The starting design is a 77-residue minibinder that lays its first two helices against a CENP-V/GFA domain-containing protein from Pseudomonadota.

Target: MPMLHGSCLCGGVAYRAEGPVKHASHCYCTMCQKQHGAAAGSYANVASAGFAFERGADLVTEYASSDHGRRGFCSVCGSNLYWRSTQAPDRIAVTLGTLEPEFDGPVEREWHTETKPRWLPA

Starting binder: VSEAELREFREFLERRLEELRRKGGSGVTEEEYLDAVPDADMEKAMLMEASGGDPAIEEQAERIKAEIEREMRRLVQ

Here is the predicted structure of the unmutated complex.
Amino acid sequence: MPMLHGSCLCGGVAYRAEGPVKHASHCYCTMCQKQHGAAAGSYANVASAGFAFERGADLVTEYASSDHGRRGFCSVCGSNLYWRSTQAPDRIAVTLGTLEPEFDGPVEREWHTETKPRWLPA
Amino acid sequence: VSEAELREFREFLERRLEELRRKGGSGVTEEEYLDAVPDADMEKAMLMEASGGDPAIEEQAERIKAEIEREMRRLVQ
Repeated sequence: MPMLHGSCLCGGVAYRAEGPVKHASHCYCTMCQKQHGAAAGSYANVASAGFAFERGADLVTEYASSDHGRRGFCSVCGSNLYWRSTQAPDRIAVTLGTLEPEFDGPVEREWHTETKPRWLPA
Repeated sequence: VSEAELREFREFLERRLEELRRKGGSGVTEEEYLDAVPDADMEKAMLMEASGGDPAIEEQAERIKAEIEREMRRLVQ
């Protein structure tokens, strides 16, 4: 099984995630746009059982963005690390931009393309 | 959430089902089936996050998920 690693911008938080990646996606919903300050949130879904912080778990703030959505980010540098849902406890979505080495693709799924920002190329 | 997104959700789950059918010349194992259920749960959860939890969308998504999970279960030896 491949082992994935990730870290935040400041390096204070690091995590591991056991592969395989179940699914990768870009989400263009307005929550993801606001959370990331970007066109999308970009995620790799992995088994929750294989996810663990290697460093800095106490630096992570988890925001309850909806009844079931939980969004984890580094409290020091603001890097978004994961999304999870209390309705799907056996999976967690880690952010593609925090993976090391870089996620080698492909991303198979786009969500909520109705709110895809107009400033992105088609 | 639009009808297009529900259709895309169904198409994703149908691709997962077809992947299991292709593997299952001798049948799908219980472990393979049980590994697929959390993926379907996560995809539904991602769909529901952006819909604001609309009950009508949730009902349709759950019907789709249940239908396809029943098909997956029929493949189990």

Helix 1 runs along target residues R109 to E114 and reaches K22 and H23. Helix 2 places methionines against the target's W83 and W111, flanked by acidic residues that pair with its K22, R71 and R91. Every structure and every effect on binding here comes from computation, not experiment. Each mutant is made from the parent sequence, meaning the best design so far.

## Mutant 1: F12H

Is F12H likely to strengthen binding?

Prediction: Yes, likely. On helix 1, F12 rests against the target's H23. Histidine instead lies against target R109 and W111 and hydrogen bonds to the E110 backbone, while binder R16 picks up H23. A ring that can both pack and hydrogen bond seems to suit this strand. F12H is carried forward.

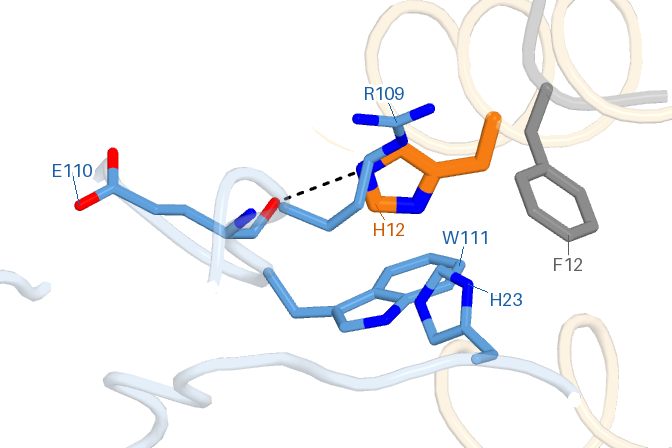
F12H with target H23, R109, E110 and W111, showing the old side chain in gray, the new one in orange and target residues in blue. Throughout, dashed lines are the polar contacts of just the one model drawn; the discussion ignores those that don't recur across predictions.

## Mutant 2: E49Q

What is the call on E49Q: keep, cut or indifferent?

Prediction: Cut; modelled binding worsens sharply. On helix 2, E49 forms a salt bridge with target R71, hydrogen bonds to S65 and S66, and contacts M31 and W83. The mutant has no reliable placement on the target. Glutamine is similar in size but neutral, so the missing charge is a likely cause.

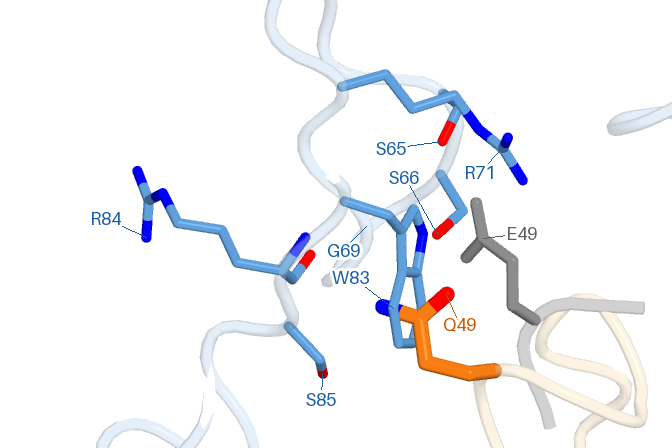
E49Q, overlaid on the earlier design's pose, with target S65, S66, R71 and W83.

## Mutant 3: A45V

Say we build A45V into the binder. Gain, loss or no real change in binding?

Prediction: A large loss. A45, on helix 2, only grazes target W83, S85 and A88, and with valine no convincing complex emerges. Light contact need not mean spare room: the helix may sit too close for a branched side chain.

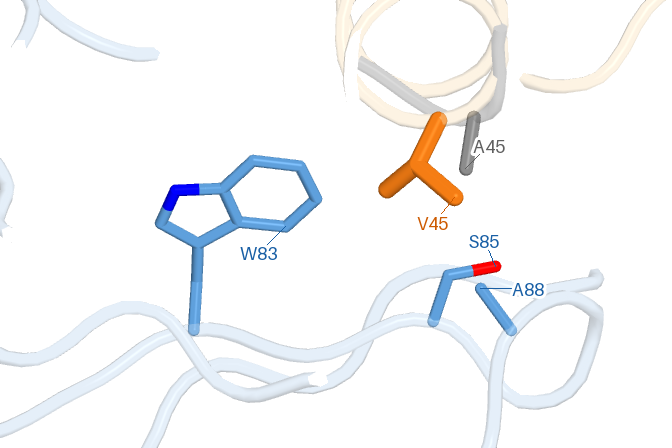
A45V beside target W83, S85 and A88.

## Mutant 4: A4K

Is the A4K mutant expected to bind worse than the parent sequence?

Prediction: No, it is about equivalent. Lysine retains alanine's contact with target E114 and adds a hydrogen bond to T113, while binder R16 stops packing against target H23. A bond from a flexible side chain near the start of helix 1 may be worth little. A4 stays.

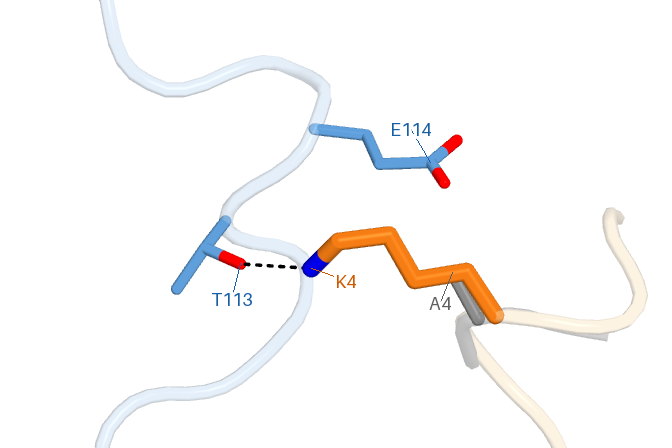
A4K beside target T113 and E114.

## Mutant 5: E8D

Where does E8D land relative to the parent sequence?

Prediction: About on par. From helix 1, E8 hydrogen bonds to target T113 and the H112 backbone. The shorter aspartate makes no lasting contact, and binder R16 loses its bond to the target's K22 backbone. These bonds apparently add little, perhaps because water can replace them. E8 stays.

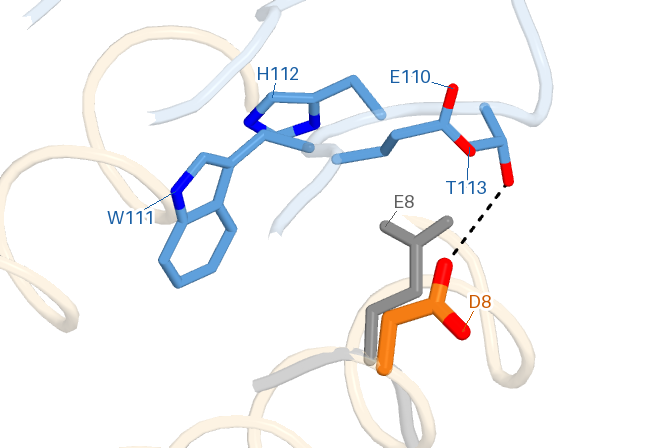
E8D with target E110, W111, H112 and T113.

## Mutant 6: M42D and E49D

Are M42D and E49D together likely to strengthen binding?

Prediction: No, they probably weaken it greatly. On helix 2, M42 nestles among target N45, W83, A88, R91, I92 and A93, while E49 reaches R71, S65 and S66. The double mutant finds no dependable binding position. One change puts charge into a largely nonpolar pocket and the other shortens a salt-bridging side chain, but this mutant cannot separate their effects.

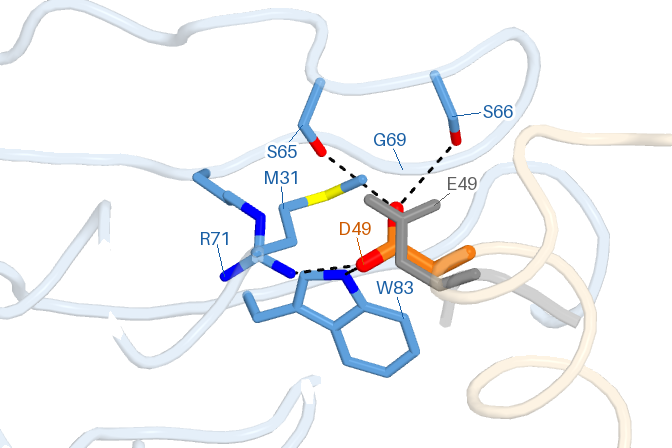
E49D with target M31, S65, S66, R71 and W83.

## Mutant 7: D39N

Keep, cut or indifferent: what is the call on D39N?

Prediction: Cut; computed binding worsens. D39, on helix 2, touches target K22 and forms a salt bridge with R91. Asparagine trades these for hydrogen bonds to target H23 and N45. Binder D35 also bonds to H23 and loses its salt bridge with K22. The new hydrogen bonds seem a poor exchange for charge pairing at this basic patch.

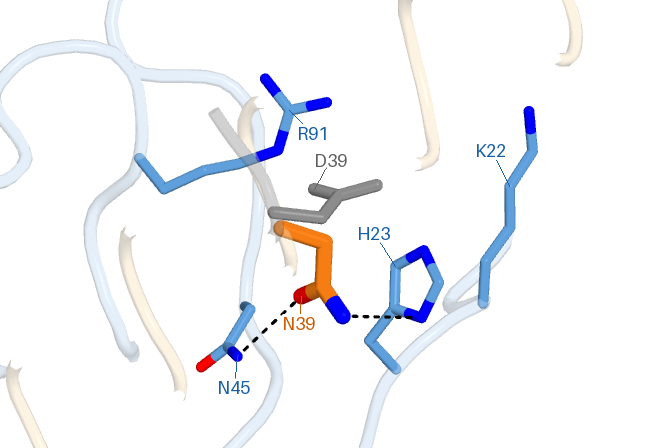
D39N among target K22, H23, N45 and R91.

## Mutant 8: D39E

Suppose we introduce D39E. Does binding gain, lose or hold steady?

Prediction: A loss. Glutamate preserves the salt bridge with target R91 and adds a hydrogen bond to H23. However, binder E43 loses its own bond to H23, and binder R16 loses contacts with K22 and H23. Charge alone appears insufficient, since the longer side chain may disturb its neighbours. D39 stays.

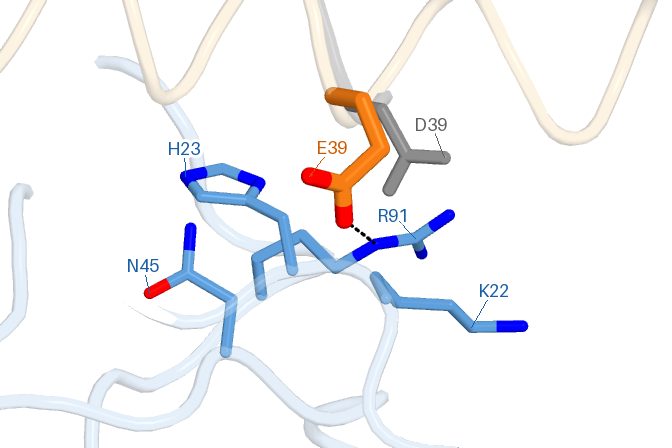
D39E among target K22, H23, N45 and R91.

## Mutant 9: M42D

Is M42D alone expected to bind worse than the parent sequence?

Prediction: Yes, far worse. With aspartate replacing the methionine that fills the pocket around target W83, I92 and A93, the binder cannot be placed with confidence. Lost packing and the cost of burying a charge are plausible reasons. This change would suffice to explain mutant 6, so the effect of E49D alone remains unknown.

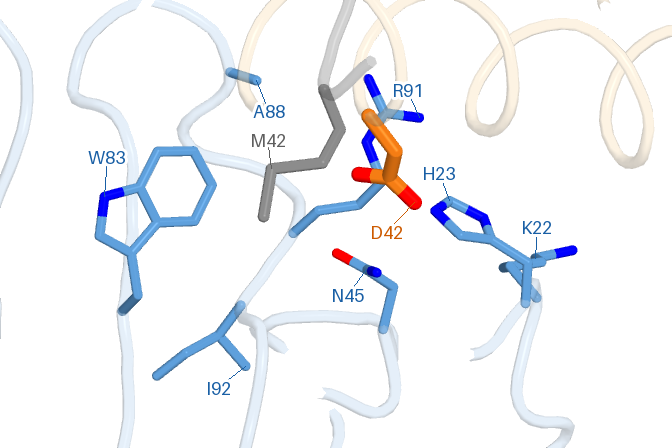
M42D with target N45, W83, A88, R91 and I92.

## Mutant 10: A45M

Where does A45M stand against the parent sequence?

Prediction: Far below it. Alanine skims target W83, S85 and A88, whereas methionine leaves the binder without a well-defined position. Even a flexible, unbranched replacement fares badly, which points to size more than branching.

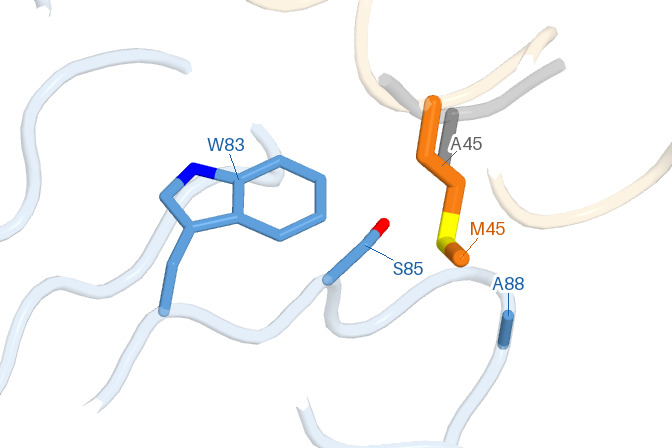
A45M beside target W83, S85 and A88.

## Mutant 11: A45R

Is A45R likely to strengthen binding?

Prediction: No, it probably weakens it severely. Arginine brings length and charge to the same spot facing target W83, S85 and A88, and again no credible complex forms. Valine, methionine and arginine differ chemically but all exceed alanine in size, suggesting a shortage of space.

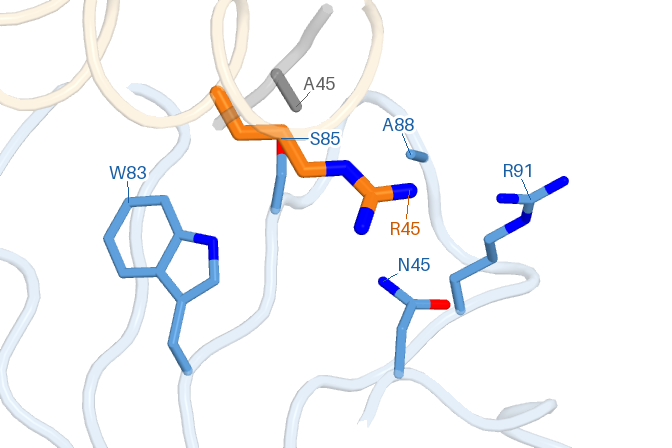
A45R with target N45, W83, S85, A88 and R91.

## Mutant 12: P38H and E43Y

What is the call on P38H with E43Y: keep, cut or indifferent?

Prediction: Keep; modelled binding improves. Both changes lie on helix 2. Histidine contacts target D90 and R91, as proline does. Tyrosine retains glutamate's hydrogen bond to target H23 and contact with W111, adding packing against H23 and a hydrogen bond to R109. Elsewhere, binder R15 gains a bond to the target's E108 backbone, while binder R16 loses its bonds to K22 and H23.

The aromatic ring may cover this surface better, and removing proline may steady the helix, but neither change is tested alone. Both are carried forward.

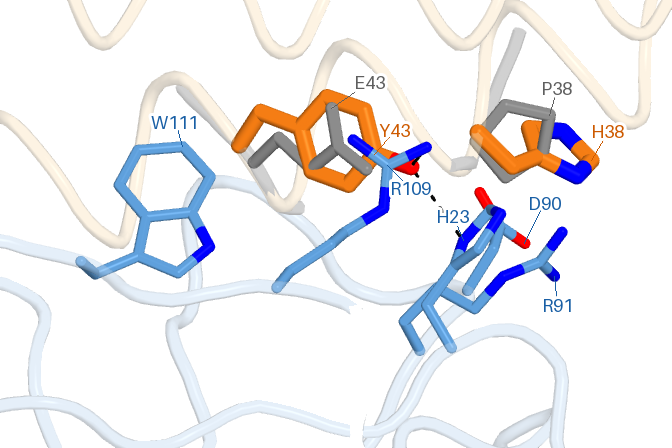
E43Y and P38H with target H23, D90, R91, R109 and W111.

## Mutant 13: E5Y

Say we put E5Y into the binder. Gain, loss or no real change in binding?

Prediction: A gain. On helix 1, E5 hydrogen bonds to target H112 but sits near the similarly charged E114. Tyrosine lies against H112 and hydrogen bonds to T115. Binder E8 also gains packing against target H112 and T113, and binder E49 a bond to W83. Relief of repulsion and added ring contact probably both help. E5Y joins the parent sequence.

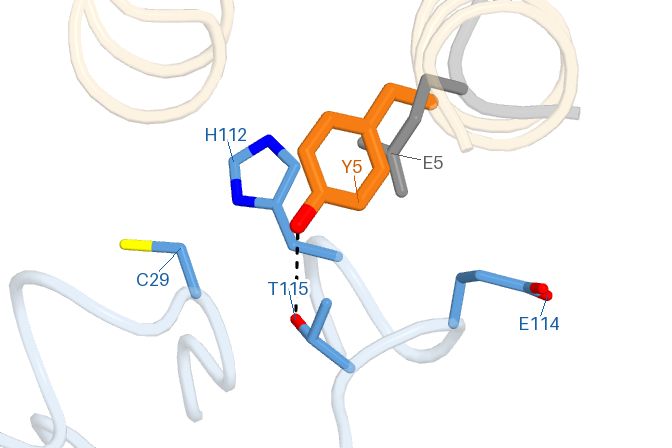
E5Y with target C29, H112, E114 and T115.

## Mutant 14: D35P

Is the D35P mutant expected to bind worse than the parent sequence?

Prediction: Yes, much worse. On helix 2, D35 forms salt bridges with target K22 and R91, and its backbone hydrogen bonds to R91. The mutant's placement is uncertain. Proline removes the charge and constrains the backbone, and either could be responsible.

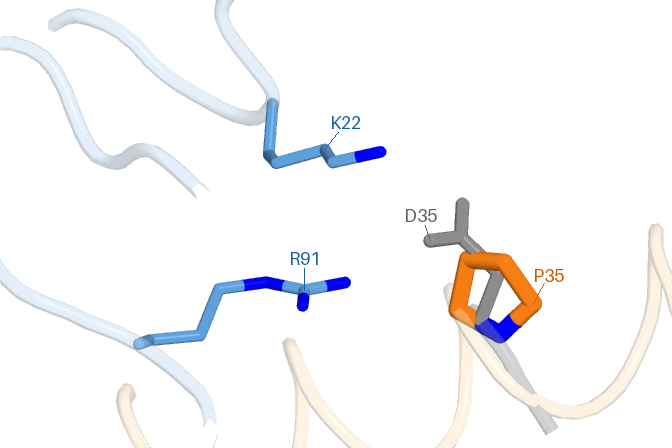
D35P, overlaid on the earlier design's pose, with target K22 and R91.

## Mutant 15: R16K

Where does R16K land relative to the parent sequence?

Prediction: Far below it. By now R16, on helix 1, only brushes target R109. Lysine makes similarly faint contact with target H23, and binder D39 gains packing against H23. These contacts do not explain so large a drop.

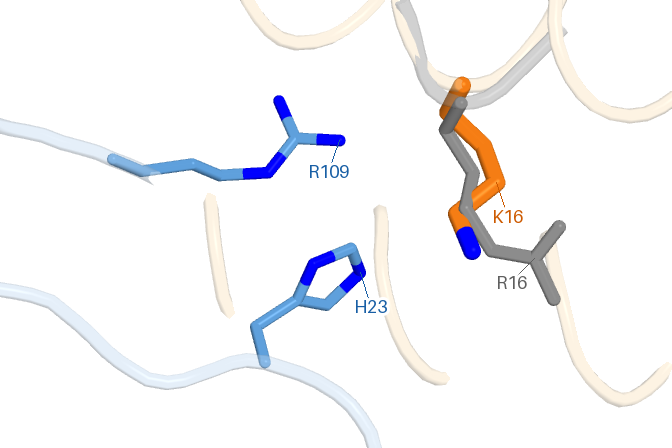
R16K near target H23 and R109.

## Mutant 16: A4Y and A50D

Are A4Y and A50D together likely to strengthen binding?

Prediction: No, they probably weaken it a great deal. Y4 touches target E114, as alanine does. On helix 2, A50 fits against target C29 and H112; aspartate loses C29 and brings negative charge near E114. Binder E8 also ends up near E114, and binder Y5 loses its contacts with H112 and T115. Repulsion is a plausible cause, though neither change is isolated.

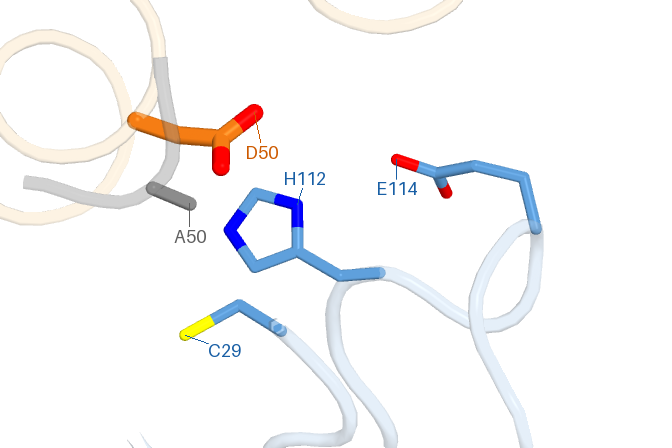
A50D with target C29, H112 and E114.

## Mutant 17: M46W

Keep, cut or indifferent: what is the call on M46W?

Prediction: Cut; computed binding worsens greatly. M46, on helix 2, lies against target W83 and W111. Tryptophan keeps both and also reaches S25 and Y43 of the target, but the backbone of binder H12 loses its hydrogen bond to target R109. The rigid, bulky ring may shift the binder enough to outweigh the extra contact.

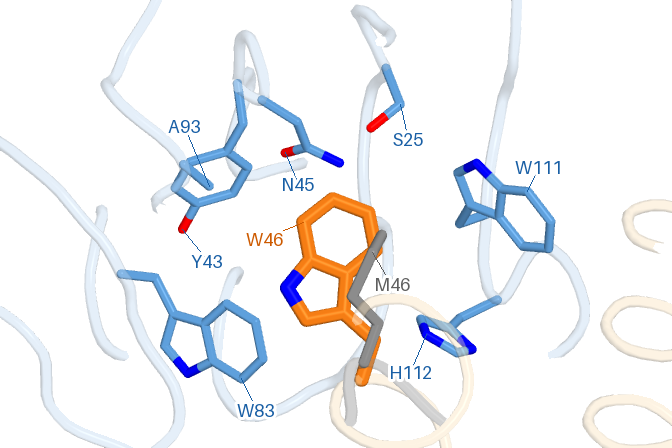
M46W with target S25, Y43, W83 and W111.

## The resulting design

The best design carries E5Y, F12H, P38H and E43Y. It is predicted to bind far better than the start, with a confidently modelled interface.

Final binder: VSEAYLREFREHLERRLEELRRKGGSGVTEEEYLDAVHDADMYKAMLMEASGGDPAIEEQAERIKAEIEREMRRLVQ

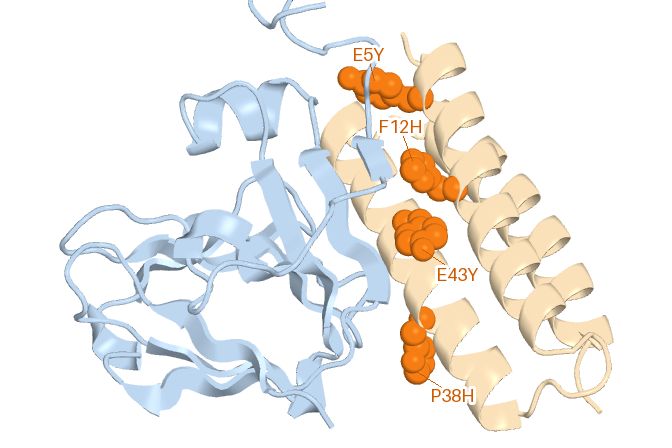
The whole final complex, with the target in pale blue, the binder in pale orange and side chains that differ from the start as orange spheres.

The predictions favor a binder whose second helix presents flexible, nonpolar methionines at 42 and 46 to the surface around target W83 and W111, with a small alanine at 45 and, less certainly, at 50. Acidic residues flank this core: aspartates at 35 and 39 for the target's K22 and R91 patch, and glutamate at 49 for its R71, S65 and S66. Along target R109 to T115, they favor rings that can also hydrogen bond: tyrosine at binder position 5, histidine at 12 and tyrosine at 43, the last supported only together with histidine at 38.

Binder positions 4 and 8 appear more forgiving, tolerating lysine and aspartate respectively. The predictions argue against extra bulk at 45 or 46, aspartate at 42, loss of charge at 39 or 49, a longer acid at 39, proline at 35 and, tentatively, added negative charge near target E114. They also favor arginine over lysine at binder position 16, although its contacts do not show why.